# Side-chain swaps in a nanobody against a DUF6974 protein

The target was a DUF6974 domain-containing protein from Pseudomonadota.

Target sequence: MDLQTFKQGTRLHPGWERGEEEGYMMSNTKPALINYTLETFANERDMHWHLSQWEKRKAEYYPKLKAAGLKKMTGTKVWNKKGEAALGWIFEYEDAESFKKCQEIFGAIAREEAEEVPVIRQAFRGIVFDEEIL

Starting nanobody, numbered sequentially along the chain: EVQLLESGGGEVQPGGSLRLSCAASGFTFSSYWMSWYRQAPGKQREWVSVISPKGKSMYAESVKGRFTISRDNAKNTLYLQMSSLRAEDTAVYYCARIDPALNYEDNISWGQGTLVTVKP

Co-folded model of the target and the binder:
Amino acid sequence: MDLQTFKQGTRLHPGWERGEEEGYMMSNTKPALINYTLETFANERDMHWHLSQWEKRKAEYYPKLKAAGLKKMTGTKVWNKKGEAALGWIFEYEDAESFKKCQEIFGAIAREEAEEVPVIRQAFRGIVFDEEIL
Amino acid sequence: EVQLLESGGGEVQPGGSLRLSCAASGFTFSSYWMSWYRQAPGKQREWVSVISPKGKSMYAESVKGRFTISRDNAKNTLYLQMSSLRAEDTAVYYCARIDPALNYEDNISWGQGTLVTVKP
Repeated sequence: MDLQTFKQGTRLHPGWERGEEEGYMMSNTKPALINYTLETFANERDMHWHLSQWEKRKAEYYPKLKAAGLKKMTGTKVWNKKGEAALGWIFEYEDAESFKKCQEIFGAIAREEAEEVPVIRQAFRGIVFDEEIL
Repeated sequence: EVQLLESGGGEVQPGGSLRLSCAASGFTFSSYWMSWYRQAPGKQREWVSVISPKGKSMYAESVKGRFTISRDNAKNTLYLQMSSLRAEDTAVYYCARIDPALNYEDNISWGQGTLVTVKP
């Protein structure tokens, strides 16, 4: 696992499991897990292509991800790294099991893509120990 | 059962060239992203280049324009053509299979590495 000089591209494509509607999910379940993923592309064109492919498919996948326990997904365009084409993603999961289920769903999505641009992913995962809504 | 065997390392003068090869077996080579990593003495292993099943590639900034990754799916072989080599390119180079379907760093399968030494 590389640190500063390598954006270690552990793919952020969790497995996907079709049709998983297991029970009622409680919004206050603890601990919550948050995944931070940085995607780095060769250039802006590849990054925009990647986003356009996700935009076309996300409506199909959001209900499945929600049912598997993804509570929130935030995408950012990295703006303070001159010359880099990168996206940052924050995934907020009900718990670690929800993360694993969603990891399989993201993996299935990746396997179904007809075309891909090169991307390197680095992911960090944390168990929430503090949260304040101001 | 996944086997990745690197070869082609050696000593070279600054400005020289080398071609690394990685023979792959035990999996459907043409379905996987393949990558090169390197580890210099006393340093963390770092990513060098990646190539998709369909041959699209990306490079670390430090090697861009000097290294070329390629693959021959018929021969189950990954290549790294290195040119304009510098002292800082001295490292053990690792072939890696990356499973894009599982976004988890422990899903990388590694070769045993081949040493590249660029003489001062």

All structures, and the effect of every swap on binding, were inferred from computational predictions rather than measured.

## Lys54Ala

Lys54, in the binder's CDR2, only grazed Glu115 of the target. Placed in the starting design, Lys54Ala left predicted binding about where it was, and the baseline stayed the same. The alanine made no steady contact with the target, and the binder shifted its position. Despite lying near an opposite charge, the lysine had apparently contributed little.

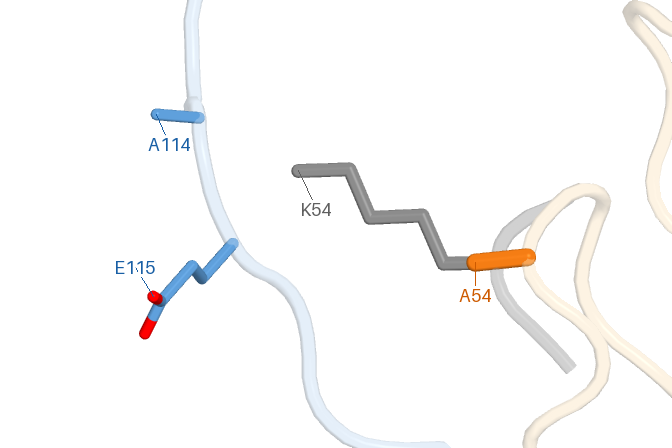
Lys54Ala beside target Ala114 and Glu115, with the old side chain in gray, the new one in orange and the target's residues in blue. In every panel, a dashed line is a polar contact in that particular model; only those that persist from model to model count as bonds in the text.

## Ala101Asp

Ala101, in the binder's CDR3, rested against the target's helical residues Gly107 and Arg111, and its backbone was hydrogen-bonded to that of Gly107. The Ala101Asp variant showed reduced predicted binding and was set aside.

The complex could not be modelled with confidence, so there were no new contacts to interpret. A glycine lets a partner come very close to a helix, and such a spot may accommodate a methyl group more easily than a larger, strongly hydrated carboxylate.

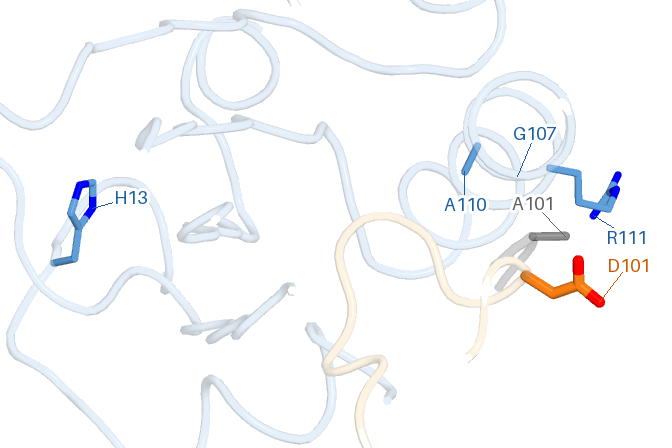
Ala101Asp with target His13, Gly107, Ala110 and Arg111.

## Lys54Glu

This swap reversed the charge of the binder's Lys54, which brushed target Glu115. It was predicted to be an affinity-reducing change and was not kept. No reliable arrangement of the complex emerged. Since alanine had been tolerated here, the lost positive charge was an unlikely cause, and repulsion between the new glutamate and the acidic target loop was more plausible.

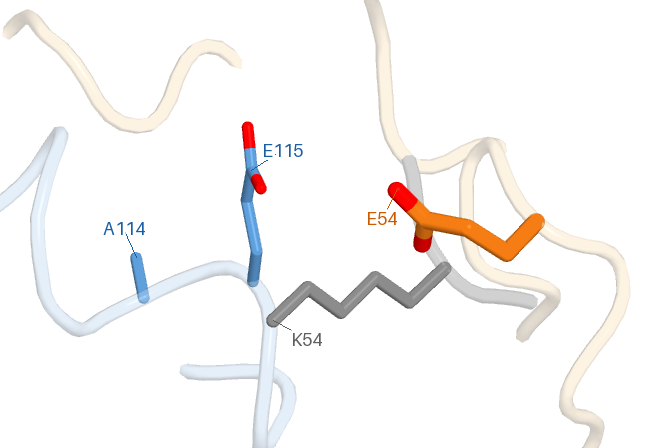
Lys54Glu near target Ala114 and Glu115.

## Pro53Lys

Pro53, in the binder's CDR2, had no lasting contact with the target. Introducing Pro53Lys shifted predicted binding strongly for the better, and this variant became the baseline.

The binder settled into a different position, with Lys53 lying against target Glu116 and hydrogen-bonding to it through the backbone. Binder Ser52 and the backbone of Lys54 also gained hydrogen bonds to that glutamate. Proline lacks an amide hydrogen and restricts the chain, so its removal may have let the loop gather around the carboxylate. The positive charge probably suited the site too, though the variant did not separate these effects.

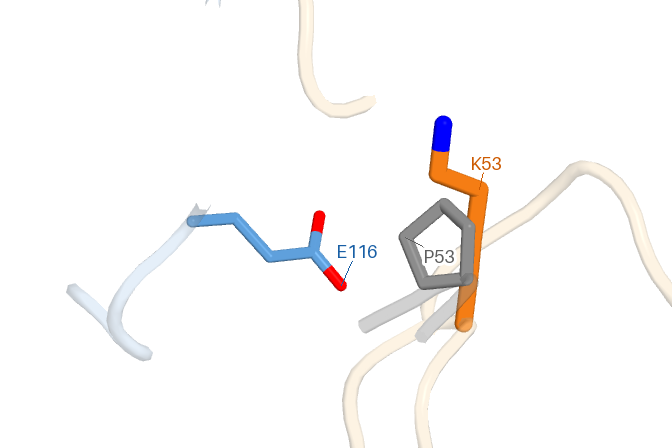
Pro53Lys beside target Glu116.

## Ser52Asn

In the new baseline, Ser52 of CDR2 touched target Glu116 and formed a hydrogen bond with it. The Ser52Asn variant showed essentially unchanged binding in the prediction, and serine was retained.

Asn52 stayed against Glu116 and bonded to its backbone. Elsewhere, binder Lys56 gained a salt bridge with target Asp46, while binder Lys54 lost its bond to Glu116 and binder Met58 lost contact with target Val119. The gains and losses may have roughly cancelled.

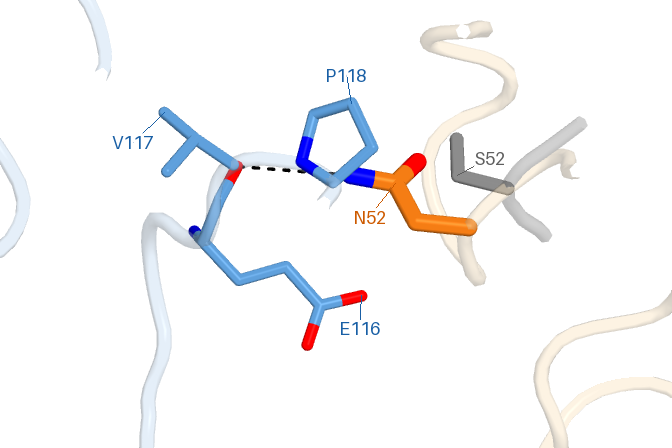
Ser52Asn with target Glu116, Val117 and Pro118.

## Tyr104Leu

Tyr104, in the binder's CDR3, lay across the target's strand residues Thr37, Arg121 and Ala123. Tyr104Leu was computed to lower affinity, so the tyrosine stayed.

Of those partners, leucine reached only Arg121. The binder moved, and its Ala101 came away from target Arg111. A broad aromatic ring seemed better able to span this stretch of sheet than a shorter, branched side chain.

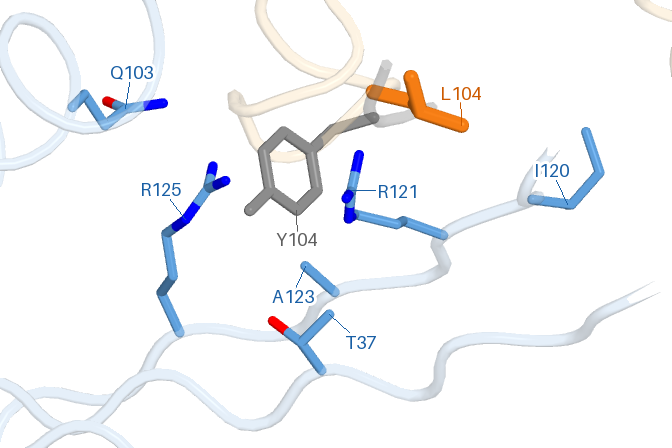
Tyr104Leu among target Thr37, Gln103, Ile120, Arg121, Ala123 and Arg125.

## Asp106Glu

Asp106, in the binder's CDR3, formed a salt bridge with Arg125 on a target strand. When placed in the baseline, Asp106Glu shifted predicted binding favorably, and it was carried forward alongside Pro53Lys.

Glu106 made the same salt bridge, so the contacts alone did not explain the gain. The extra methylene may have let the carboxylate meet the arginine with less strain.

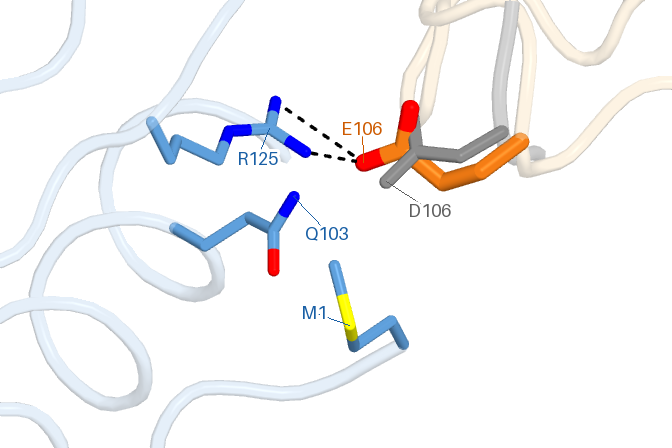
Asp106Glu with target Met1, Gln103 and Arg125.

## Ala101Asn

The binder's Ala101, still seated against target Gly107 and Arg111, was exchanged for a neutral amide. The Ala101Asn variant showed greatly reduced predicted binding and was dropped.

Asn101 left those partners, touching target Phe106 and hydrogen-bonding to the backbone of target Gln103. Binder Met58 and Asn103 lost their contacts with target Val119, and binder Tyr104 parted from target Arg121. Together with the aspartate result, this suggested that a larger polar residue could not fit against the helix without disturbing the rest of the interface.

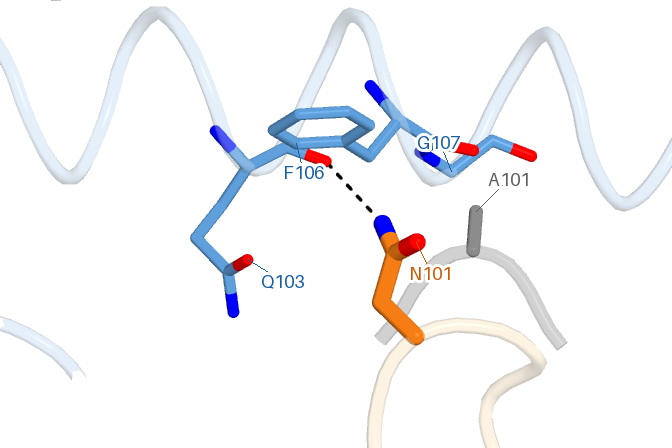
Ala101Asn with target Gln103, Phe106 and Gly107, the old binder superimposed on the new pose.

## Lys56Ser

In this baseline, Lys56 of CDR2 formed a salt bridge with target Asp46 and leaned on target Pro118. Lys56Ser was a strongly affinity-reducing change in the modelled complex and was not adopted.

Serine still touched Pro118, but the salt bridge was gone. The binder shifted, and its Asn103 lost a hydrogen bond to the backbone of target Val119. The lysine's long, charged side chain had probably helped tether CDR2 to the helix carrying Asp46.

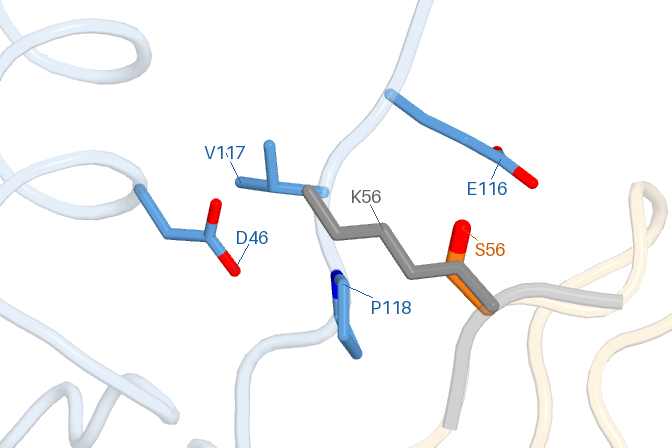
Lys56Ser with target Asp46, Glu116, Val117 and Pro118.

## Ile98Leu

Ile98, near the start of the binder's CDR3, made no consistent contact with the target. Introduced into the baseline, Ile98Leu moved predicted binding in an unfavorable direction, and isoleucine was kept.

Leucine just reached target Ile120, and the binder changed position. So faint a contact did not account for the result. Isoleucine branches closer to the backbone than leucine does, and may have supported the shape of the loop.

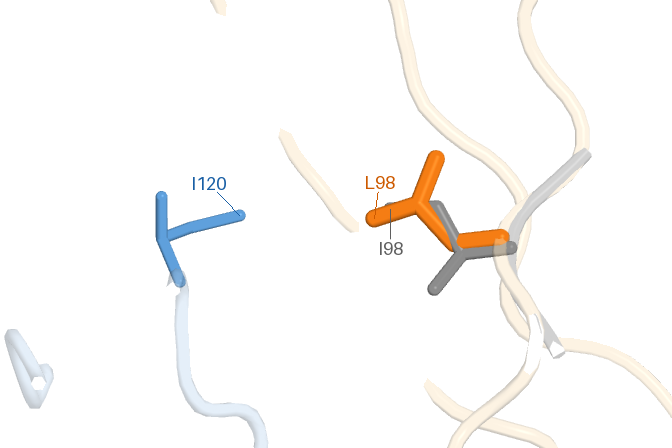
Ile98Leu beside target Ile120.

## Glu105Asp

Glu105, in the binder's CDR3, lay against target Gln122 and hydrogen-bonded to the backbone of target Ala123. The Glu105Asp variant showed weaker computed binding and went no further.

Aspartate only skimmed target Arg121, Gln122 and Ala123, without the hydrogen bond. Binder Tyr104 traded target Ala123 for Ile120, and binder Asn103 lost its bond to target Val119. With the charge unchanged, the shorter reach was the likely cause.

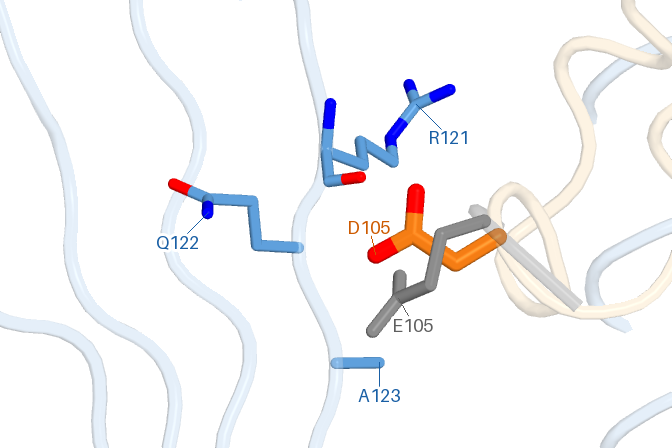
Glu105Asp along target Arg121, Gln122 and Ala123.

## Lys56Leu

A hydrophobic side chain replaced the binder's Lys56, which paired with target Asp46 and rested on target Pro118. Lys56Leu was predicted to reduce affinity sharply, leaving the baseline as it was.

Leucine preserved the contact with Pro118 but could not form the salt bridge. As with serine, touching the proline appeared insufficient, and added nonpolar bulk did not make up for the missing charge.

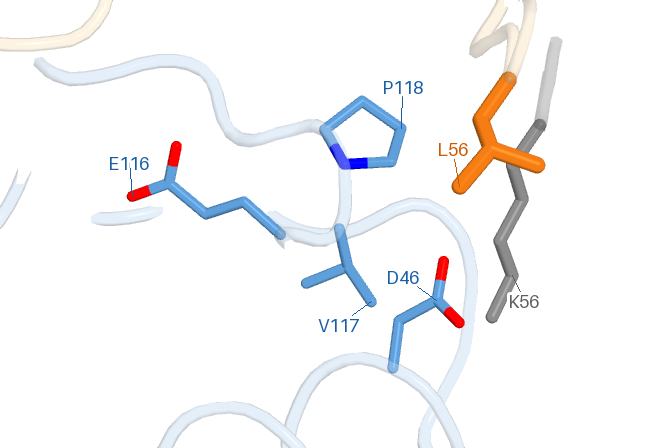
Lys56Leu near target Asp46, Glu116, Val117 and Pro118.

## Ile98Tyr

The binder's Ile98, which had no steady partner on the target, was exchanged for an aromatic residue. In the baseline, Ile98Tyr shifted predicted binding far in the unfavorable direction and was discarded.

Tyrosine pressed against target Ile120 and hydrogen-bonded to the backbone of target Arg121, while binder Asn103 lost its bond to the backbone of target Val119. Both replacements at position 98 thus added contact yet fared worse, perhaps because they disturbed the way CDR3 lay along the target strand.

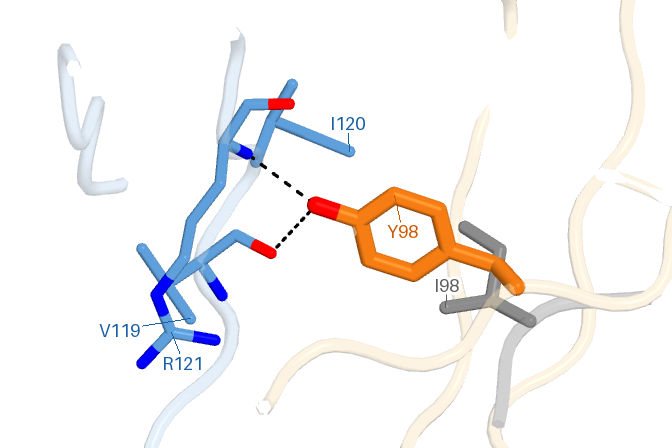
Ile98Tyr with target Val119, Ile120 and Arg121.

## Ser52His

In the baseline carrying Pro53Lys/Asp106Glu, Ser52 of CDR2 no longer held a steady contact with the target. The Ser52His variant showed much weaker predicted binding and was not retained.

Histidine lay against target Val117 and Pro118, and these added contacts did not explain the loss. Its rigid, polar ring may have fitted poorly in a space that had tolerated the smaller asparagine.

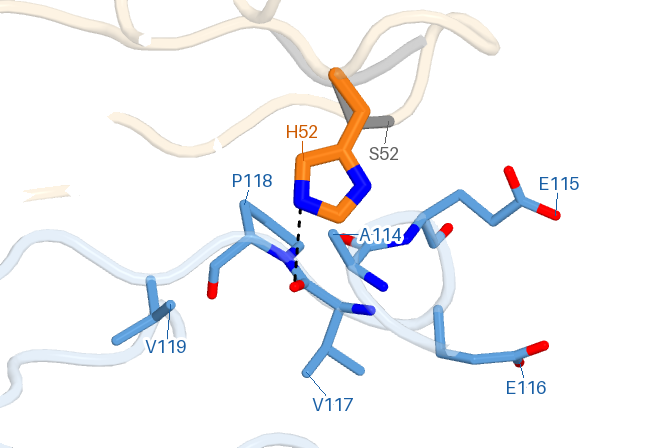
Ser52His beside the target segment from Ala114 to Val119.

## Lys56Val

This swap put a short, branched residue in place of the binder's Lys56, the partner of target Asp46 and Pro118. Lys56Val was an affinity-reducing change in the prediction, and lysine remained.

Valine kept the Pro118 contact and lost the salt bridge, as serine and leucine had. Binder Asn103 gained a hydrogen bond to target Arg121, which may explain why the penalty was milder than theirs. Each of these variants pointed to the value of a positive charge within reach of Asp46.

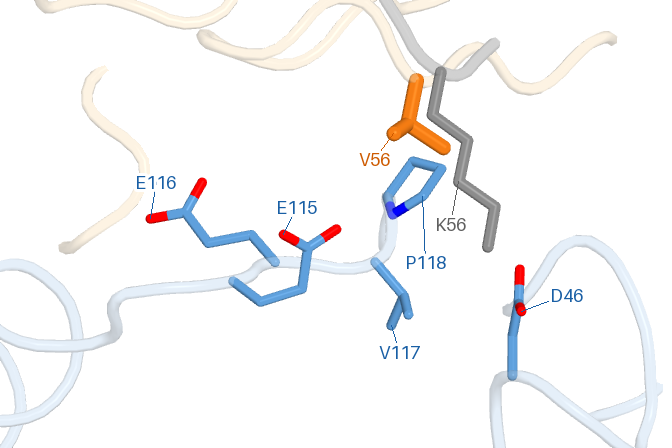
Lys56Val with target Asp46 and the loop from Glu115 to Pro118.

## Ser52Ile

The binder's Ser52, still without a stable target contact, was replaced by a branched hydrocarbon side chain. Placed in the baseline, Ser52Ile shifted modelled binding favorably and was carried forward.

Isoleucine nestled against target Glu116, Val117 and Pro118, and the neighboring binder Lys53 gained a salt bridge with Glu116. Histidine had also reached this loop, so filling the space was evidently not enough. Isoleucine's shape and nonpolar surface probably matched it better and may have helped align the charge pair.

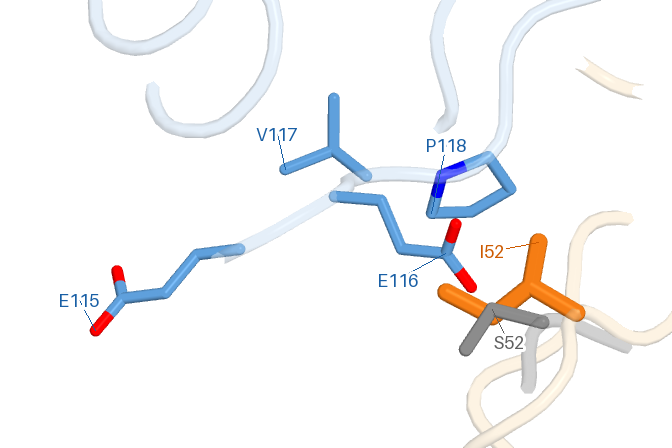
Ser52Ile with target Glu115, Glu116, Val117 and Pro118.

## Trp33Tyr

Trp33, in the binder's CDR1, hydrogen-bonded to target Glu116 and covered parts of Glu116, Pro118 and Val119. The Trp33Tyr variant showed reduced predicted binding, and tryptophan was kept.

Tyrosine made only glancing contact with target Val117 and Val119, and the hydrogen bond disappeared. The indole apparently combined a broad surface with a well-placed donor in a way the smaller ring could not.

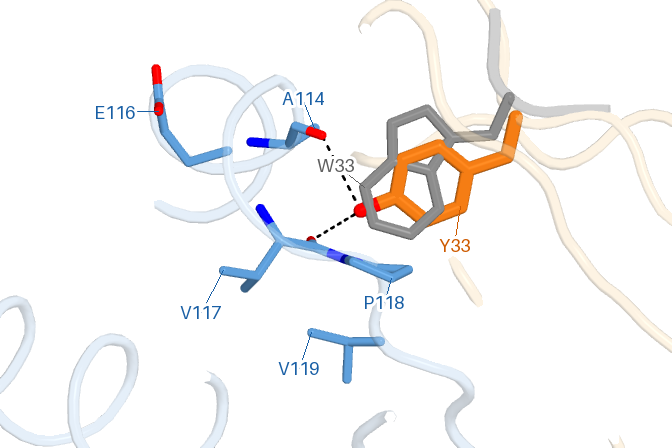
Trp33Tyr with target Ala114, Glu116, Val117, Pro118 and Val119.

## The resulting design and what the target favored

The best variant carried Ser52Ile/Pro53Lys/Asp106Glu. Its predicted binding was far better than that of the starting nanobody, and its interface was modelled with confidence.

Final sequence: EVQLLESGGGEVQPGGSLRLSCAASGFTFSSYWMSWYRQAPGKQREWVSVIIKKGKSMYAESVKGRFTISRDNAKNTLYLQMSSLRAEDTAVYYCARIDPALNYEENISWGQGTLVTVKP

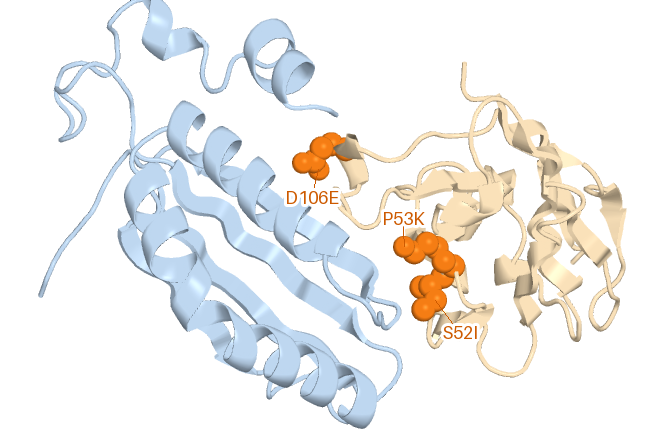
The whole final complex, with the target in pale blue, the binder in pale orange and the Ser52Ile/Pro53Lys/Asp106Glu side chains as orange spheres.

The predictions favored a binder that enclosed the target's loop and strand from Glu116 to Ile120 in largely nonpolar side chains. Tryptophan at binder position 33 and isoleucine at 52 suited the surface around Pro118. Binder Trp47, Val50 and Met58 surrounded target Ile120, with Met58 also reaching target Thr40 to Ala42, although these positions were never varied.

Around that center, the predictions favored long side chains of complementary charge: lysine at binder position 53 for target Glu116, lysine at 56 for target Asp46, and glutamate at 106 for target Arg125. In CDR3 they preferred a small alanine at 101 against the target helix, an aromatic ring at 104 across the strands, the reach of glutamate at 105, and isoleucine at 98. The hydrogen bond from binder Asn103 to the backbone of target Val119 also seemed worth preserving, since several poorer variants lost it.

The choices to avoid in the binder, by these predictions, were proline at 53, a negative charge at 54, an uncharged residue at 56, histidine at 52, leucine or tyrosine at 98, larger polar residues at 101, and smaller side chains at 33, 104 or 105. A new hydrogen bond or added contact did not by itself improve predicted binding, particularly when existing interactions were lost along the way.